A phenylalanine on a β-strand, with isoleucines nearby, marked the hydrophobic centre of the binding site on alpha-ketoglutarate-dependent dioxygenase alkB homolog 3 from Alteromonadaceae. Mutants of a 74-residue minibinder against this site were each compared with the best design up to that point, termed the template. All structures and binding effects, however plausible, were computed rather than measured.

Target sequence: MNKQKIPLINASDPSQEEAVFILAMENAHVEYYPNWLSHKHAKSLMDYFIAQLQWQQPSITLYGQQRLIPRLQAWYGDPDSQYEYSRLVMQPLPWDIRLAKLKQACEQKCRARFNSVLANYYRHGRDSMGMHADNEPELGAQPIIASVSLGQTRRFTFKNIHTKETYKIGLEHGSLLVMKGDTQQHWHHGMNKSRTQTGPRLNFTFRHVTQKK

Starting binder sequence: LRRFEGQKPIPLIVRRPNGGSLRLILYYDEDTDSFFIRYLEYYDRDGRLRFVIRDGNTIPARNLRFFERPRRRR

Modelled complex:
Amino acid sequence: MNKQKIPLINASDPSQEEAVFILAMENAHVEYYPNWLSHKHAKSLMDYFIAQLQWQQPSITLYGQQRLIPRLQAWYGDPDSQYEYSRLVMQPLPWDIRLAKLKQACEQKCRARFNSVLANYYRHGRDSMGMHADNEPELGAQPIIASVSLGQTRRFTFKNIHTKETYKIGLEHGSLLVMKGDTQQHWHHGMNKSRTQTGPRLNFTFRHVTQKK
Amino acid sequence: LRRFEGQKPIPLIVRRPNGGSLRLILYYDEDTDSFFIRYLEYYDRDGRLRFVIRDGNTIPARNLRFFERPRRRR
């Protein structure tokens, strides 16, 4: 019996940074790269972005009341990448040089063009993001979305809009999650508050926005 | 095995850097903290099925930390 024919499956081994894990979700295409950035490089980027990005905490109207979003945000992109997200119309800031380099790395990996990034800063476990889909018309019918995570691993939840099936994944430090195909038409996603995953986390979600002027 | 009765199977696909892919069906074994391989297919980079493994192999759960571990049922 040849027990060495298949290499060991170990997503926690940094030497397997080139392997991709495809999430078996109905009517979706979601790829996970657990070791996309080295832990050292990811730490360096996290420290830089916390200090340098223009973090804001805007309010939205929810059930007739103004509420601060439960996280900090920063929006960067090309001048023509404005659109409404979660009832906020935000003007993107000009690209930060390191953020543009991260965009370029995502473009190479995804073989796609991105003109926008939403940065989310979860300061602690009480920060969260409600369930939603990235299905605004400006993103197109089958958007390719690259999601880079730095810092605290947080549980990320997908929920099928039609069947209500859930799929949960821990988005780890230095990882890349790519959503494409029909994912946004069939699945909502979000990040609940956590009493156990309480450290700071940054997320960078790169998108391609098509604007009508 | 009967210890997995009632547990929803966990499908996973792993694309290797060489272009080959593994298609797996897993069950979580809480007694050993590992994923039991119920079924595995290996496809080479040309999409050709090369071999199949059924039952008997495991993956330590620490090797797939991004998976939520299902609770034991019944």
């Amino acid at each position: 019996m040849n027990k060495q024919k298949i290499p060991l499956i170990n997503a926690s081994d940094p030497s397997q940074e080139e392997a991709v894990f495809i999430l078996a979700m109905e009517n979706a295409h979601v790829e996970y790269y657990p070791n996309w950035l080295s832990h050292k490089h990811a730490k360096s980027l996290m420290d830089y972005f916390i200090a340098q990005l223009q973090w804001q905490q805007p309010s939205i109207t929810l059930y007739g009341q103004q509420r601060l979003i439960p996280r900090l945000q920063a929006w960067y992109g090309d001048p023509d990448s404005q659109y409404e997200y979660s009832r906020l119309v935000m003007q993107p800031l000009p690209w930060d040089i390191r953020l543009a380099k991260l965009k370029q790395a995502c473009e190479q990996k995804c073989r796609a063009r991105f003109n926008s990034v939403l940065a989310n800063y979860y300061r602690h476990g009480r920060d969260s993001m409600g369930m939603h889909a990235d299905n605004e018309p400006e993103l197109g019918a089958q958007p390719i979305i690259a999601s880079v995570s730095l810092g605290q691993t947080r549980r990320f939840t997908f929920k099928n809009i039609h069947t209500k099936e859930t799929y949960k994944i821990g988005l780890e430090h230095g990882s890349l999650l790519v959503m494409k195909g029909d994912t946004q038409q069939h699945w909502h996603h979000g990040m609940n508050k956590s009493r156990t995953q309480t450290g700071p986390r940054l997320n960078f979600t790169f998108r391609h926005v098509t604007q009508k002027k | 095995l009967r210890r997995f009765e009632g547990q929803k199977p966990i499908p996973l696909i792993v694309r290797r850097p060489n272009g080959g892919s593994l298609r797996l069906i897993l069950y979580y074994d809480e007694d050993t903290d590992s994923f039991f391989i119920r079924y595995l297919e290996y496809y080479d980079r040309d999409g050709r099925l090369r071999f199949v493994i059924r039952d008997g192999n495991t993956i330590p759960a620490r090797n797939l930390r991004f998976f939520e571990r299902p609770r034991r049922r019944r």

In the starting model, binder strand 1 paired with the target strand carrying that phenylalanine, F21. Other binder strands covered target I6 and I9, and a loop following strand 5 reached F21 and the target segment from Y167 to G170.

## Mutant 1: G20S

Binder G20, in strand 2, made no stable contact with the target. For the G20S mutant, predicted affinity rose relative to the starting design, and it became the template. S20 made no stable contact either, but binder L22 and Y42 now lay against target P7. Serine is less flexible than glycine and may have helped indirectly by steadying the strand.

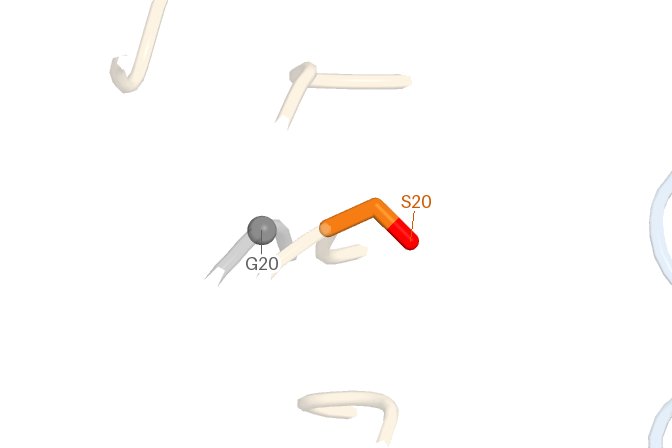
G20S, with the old residue in gray and the new in orange; target residues, blue in close-ups, are too distant to appear. Dashes in these pictures mark polar contacts in a single prediction; the discussion ignores those that don't recur across predictions.

## Mutant 2: F51L

Binder F51, in strand 4, rested against target Q4. When F51L was tried, modelled binding dropped. Leucine only grazed target Q4 and K5, and target Y167 lost both a backbone hydrogen bond from binder P11 and its packing with binder F67. Leucine may have given up the ring's contact while offering nothing in its place.

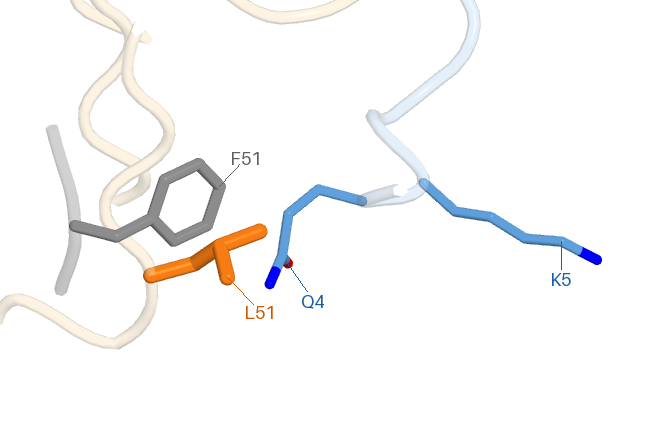
F51L beside target Q4 and K5.

## Mutant 3: G56A

Binder G56, in strand 5, lay just within reach of target I6. The predicted outcome of G56A was a loss of affinity. Alanine still only brushed I6, while binder P11 and F67 lost their contacts with target Y167. The position may depend on a backbone conformation that glycine adopts more easily than other residues.

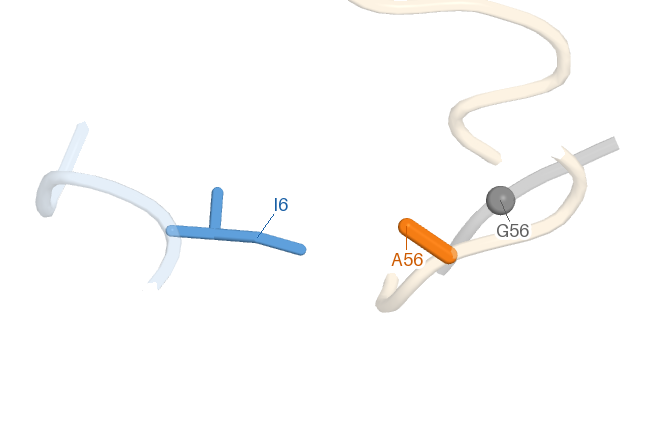
G56A beside target I6.

## Mutant 4: F66K

Binder F66, in the loop after strand 5, sat among target A11, F21, Y32 and I169 and formed a main-chain hydrogen bond with target G170. For the F66K mutant, computed affinity fell far below that of the template. The binder could not be placed reliably, so no new contacts could be assigned. A charged amine would probably be costly to bury in this largely nonpolar pocket.

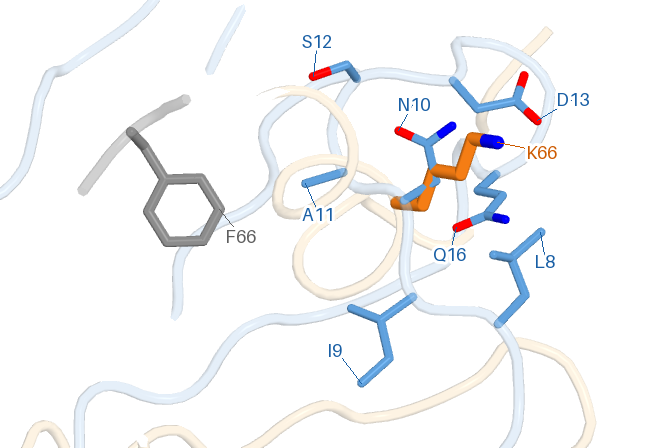
F66K superimposed on the template's pose, with target residues L8 to D13 and Q16.

## Mutant 5: G56I

G56I put a bulky, β-branched side chain where the binder's glycine had scarcely reached target I6. Modelled binding dropped. Isoleucine did pack against I6, but binder Y42 left target P7, and binder P11 and F67 lost their contacts with target Y167. As alanine had also fared worse, glycine's conformational freedom or small size seemed worth more than added packing.

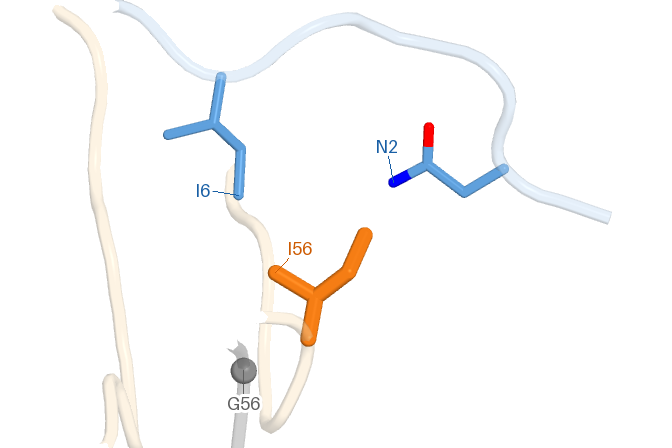
G56I with target N2 and I6.

## Mutant 6: F66L

F66L substituted an aliphatic side chain for the binder ring held by target A11, F21, Y32 and I169. The predicted outcome was a large loss of affinity. As with lysine, no dependable binding geometry emerged. Hydrophobicity alone thus appeared insufficient, and the pocket probably required the size and flat face of an aromatic ring.

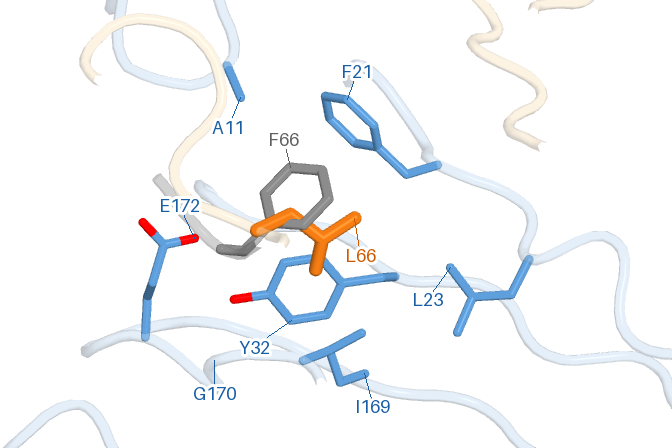
F66L among target residues including A11, F21, Y32, I169 and G170.

## Mutant 7: R16F

Binder R16, at the end of strand 1, leaned on target P7. For the R16F mutant, predicted affinity rose, and the mutation joined G20S in the template. Phenylalanine kept the P7 contact and added target A19, although binder L24 lost contact with target I9. A ring likely suited the nonpolar proline and alanine better than a flexible, charged side chain had.

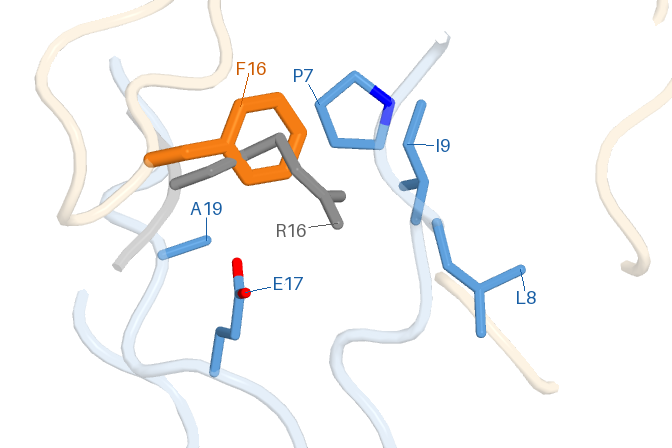
R16F with target P7, L8, I9, E17 and A19.

## Mutant 8: I13V

Binder I13, in strand 1, shared a main-chain hydrogen bond with target I22 and packed against both I22 and A24. When I13V was tried, modelled binding dropped sharply. Valine retained both interactions with I22 but no longer reached A24. Binder K8 also lost its hydrogen bond to the backbone of target T166, and binder P11 its packing with target Y167. Isoleucine's extra carbon apparently helped to seat the paired strands.

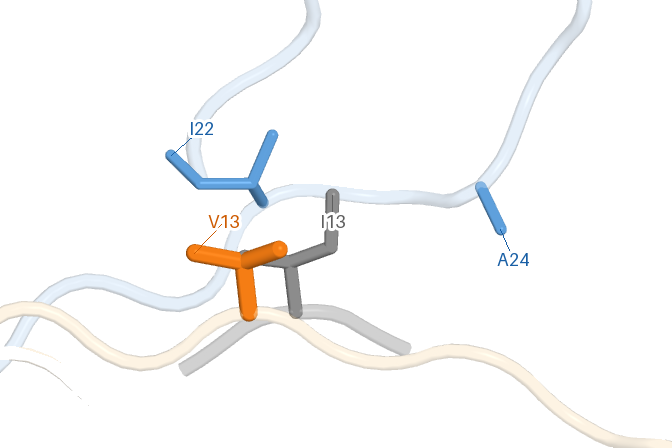
I13V against target I22 and A24.

## Mutant 9: L22E

Binder L22, in strand 2, contacted target I9. The predicted outcome of L22E was a large loss of affinity. The binder shifted on the target, with glutamate lying against target P7 instead and binder N63 reaching target P14. Binder K8, P11 and F16 lost their respective contacts with target T166, Y167 and P7. The cost of stripping water from a carboxylate beside I9 may have driven the rearrangement.

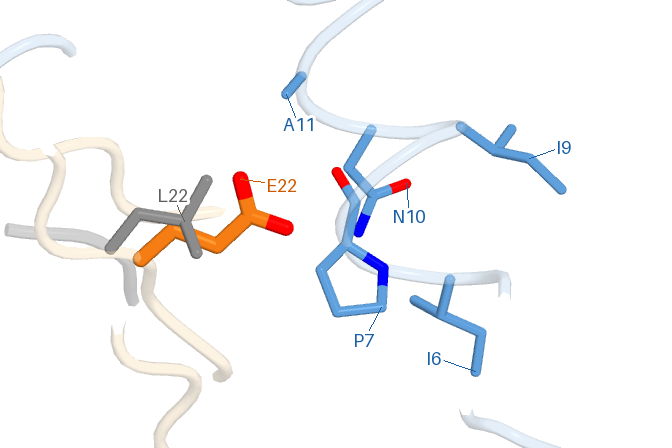
L22E with target I6, P7, I9, N10 and A11.

## Mutant 10: I59Q

Binder I59 met target I9 from strand 5. For the I59Q mutant, expected affinity fell steeply relative to the template. The placement of the binder was too uncertain for contacts to be read. Polar glutamine was presumably a poor partner for I9, though it could also have disturbed the binder's own packing.

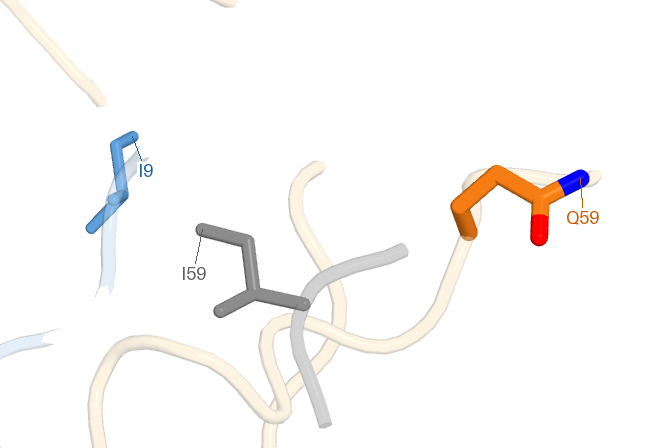
I59Q superimposed on the template's pose, beside target I9.

## Mutant 11: L12K

Binder L12, in strand 1, lay against target F21. When L12K was tried, modelled binding dropped markedly, and the complex had no well-defined arrangement. Lysine probably brought a charge into the nonpolar cluster that binder L12, V14, L64 and F66 formed around the target ring.

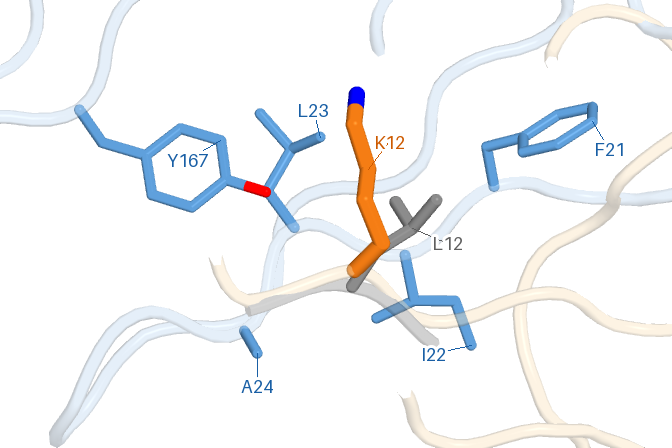
L12K superimposed on the template's pose, with target F21 to A24 and Y167.

## Mutant 12: L64F

Binder L64 touched target F21 from the loop after strand 5. The predicted outcome of L64F was a large loss of affinity. Phenylalanine contacted target I9 as well as F21, while binder K8 lost its hydrogen bond to target T166. These changes did not readily explain so large an effect, although the ring may have crowded a space that leucine already filled.

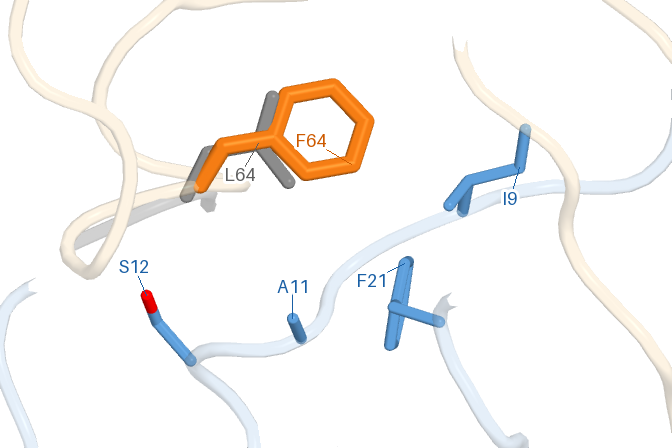
L64F with target I9, A11, S12 and F21.

## Mutant 13: F67L

Binder F67, in the same loop, packed against target Y167. For the F67L mutant, computed affinity rose, and the template became R16F/G20S/F67L. Leucine made only glancing contact with Y167, so the contacts did not account for the gain. The result did suggest that this ring, unlike that of neighbouring F66, was dispensable.

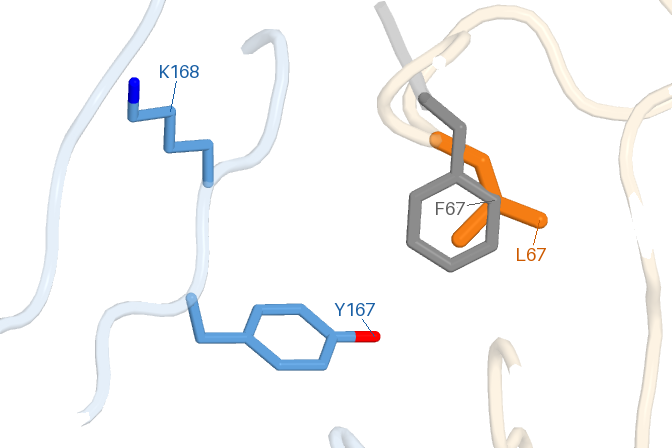
F67L beside target Y167 and K168.

## Mutant 14: V14I

Binder V14, in strand 1, rested on target F21. When V14I was tried, modelled binding held about steady, and the template was kept. Isoleucine contacted target I9 in addition to F21, and binder R15 gained a salt bridge with target E31. The position seemed to have room for another carbon without drawing a net benefit from it.

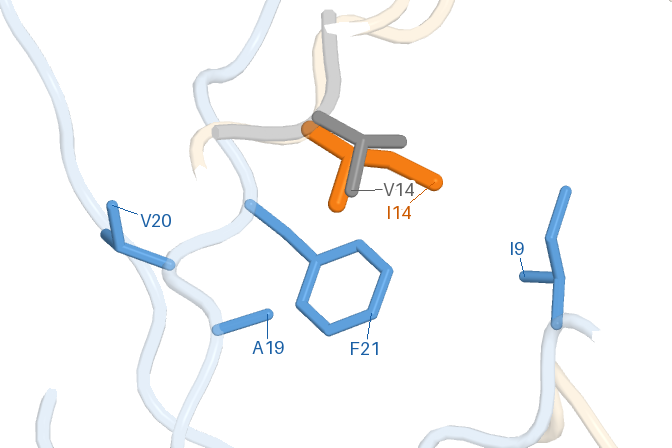
V14I with target I9, A19, V20 and F21.

## Mutant 15: P17R

Binder P17, in the loop between strands 1 and 2, abutted target E18. The predicted outcome of P17R was essentially no change in affinity, and proline was retained. Arginine formed a salt bridge with E18. Such pairs often contribute little when exposed to water, and any gain may have been offset by the loss of proline's rigidity.

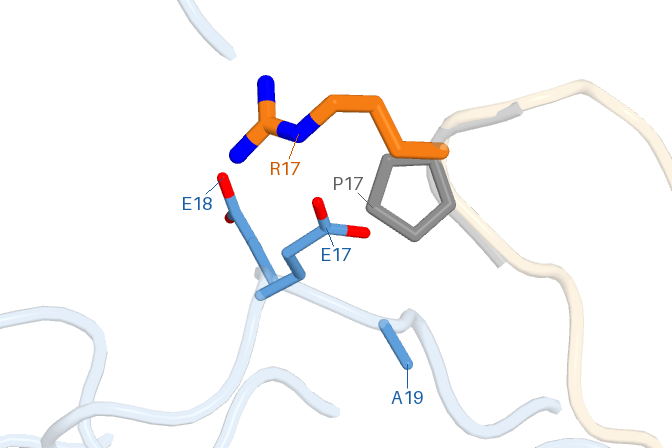
P17R with target E17, E18 and A19.

## Mutant 16: F51D

F51D placed a short acidic side chain in binder strand 4, where phenylalanine had contacted target Q4. Predicted affinity rose relative to the template, and the mutation was carried forward. Aspartate packed against target I6. Elsewhere, binder R62 lost its hydrogen bond to target S12, binder F66 its contact with target A11, and binder E68 its salt bridge with target R155.

The contacts offered no clear reason for the gain. A carboxylate may have suited the polar surroundings of target Q4 and K5 better than phenylalanine or leucine did, although no salt bridge to K5 was seen and leucine had been tested on an earlier template.

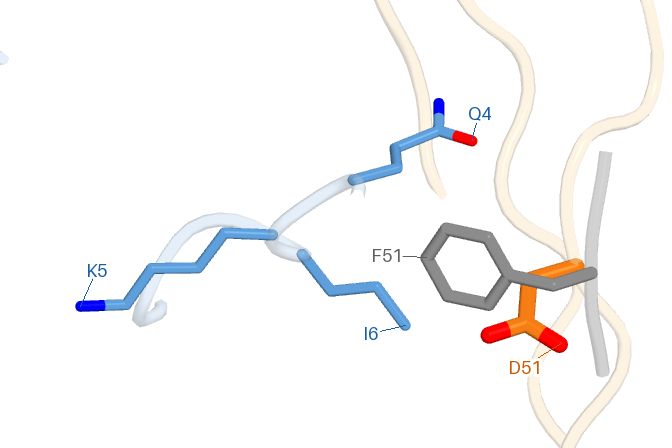
F51D with target Q4, K5 and I6.

## Mutant 17: L22M

In the updated template, binder L22 touched both I6 and I9 of the target. When L22M was tried, modelled binding stayed roughly level, and leucine was kept. Methionine held on to I9 and exchanged I6 for target P7. Binder P17 gained contact with target A19, while binder L40 lost target I6. Set beside L22E, this suggested that nonpolar character mattered more here than exact shape.

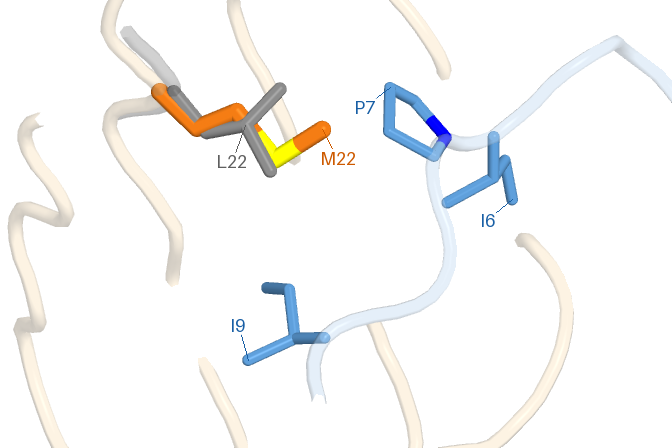
L22M with target I6, P7 and I9.

## Mutant 18: R50V

Binder R50, in strand 4, only skimmed target Q4. The predicted outcome of R50V was no appreciable change in affinity, and the mutation was not adopted. Valine's contact with Q4 was similarly faint, though binder R62 regained its hydrogen bond to target S12. That such different side chains performed alike pointed to a peripheral position.

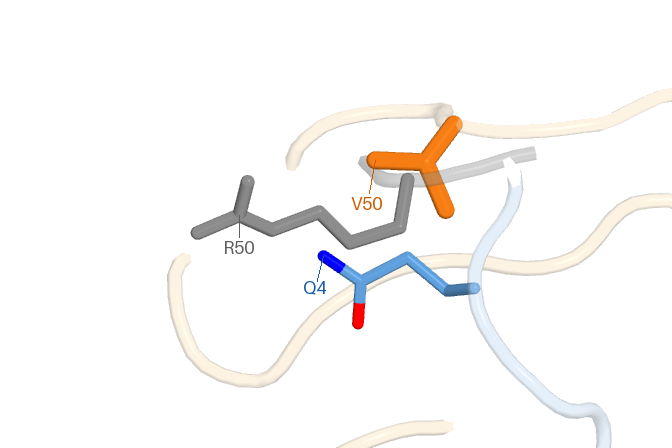
R50V beside target Q4.

## Final design and preferences of the site

The best design was R16F/G20S/F51D/F67L. It was predicted to bind far better than the starting design, and its interface was modelled with confidence.

Final binder sequence: LRRFEGQKPIPLIVRFPNGSSLRLILYYDEDTDSFFIRYLEYYDRDGRLRDVIRDGNTIPARNLRFLERPRRRR

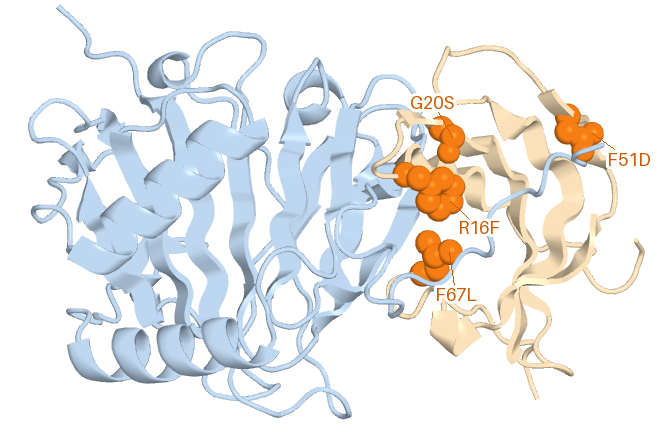
The final complex, with the target in pale blue, the binder in pale orange and the R16F/G20S/F51D/F67L side chains as orange spheres.

The predictions favoured a binder that paired its first strand with target V20 to A24 and enclosed target F21 and I9 in well-fitted nonpolar side chains. On the binder, this meant phenylalanine at 66 for the pocket of target F21, Y32 and I169, isoleucine at 13 to span target I22 and A24, leucines at 12 and 64 against F21, and isoleucine at 59 against I9. Binder position 14 accepted valine or isoleucine, and position 22 leucine or methionine.

Around this core, the models preferred phenylalanine at binder position 16, near target P7, along with serine at 20, aspartate at 51, glycine at 56 and leucine at 67. They were indifferent to the mutations tried at 17 and 50, and added contacts alone were a poor guide to predicted affinity. Above all, the predictions favoured avoiding charged or polar side chains against target F21 and I9, smaller residues at binder positions 13 and 66, and extra bulk at 64.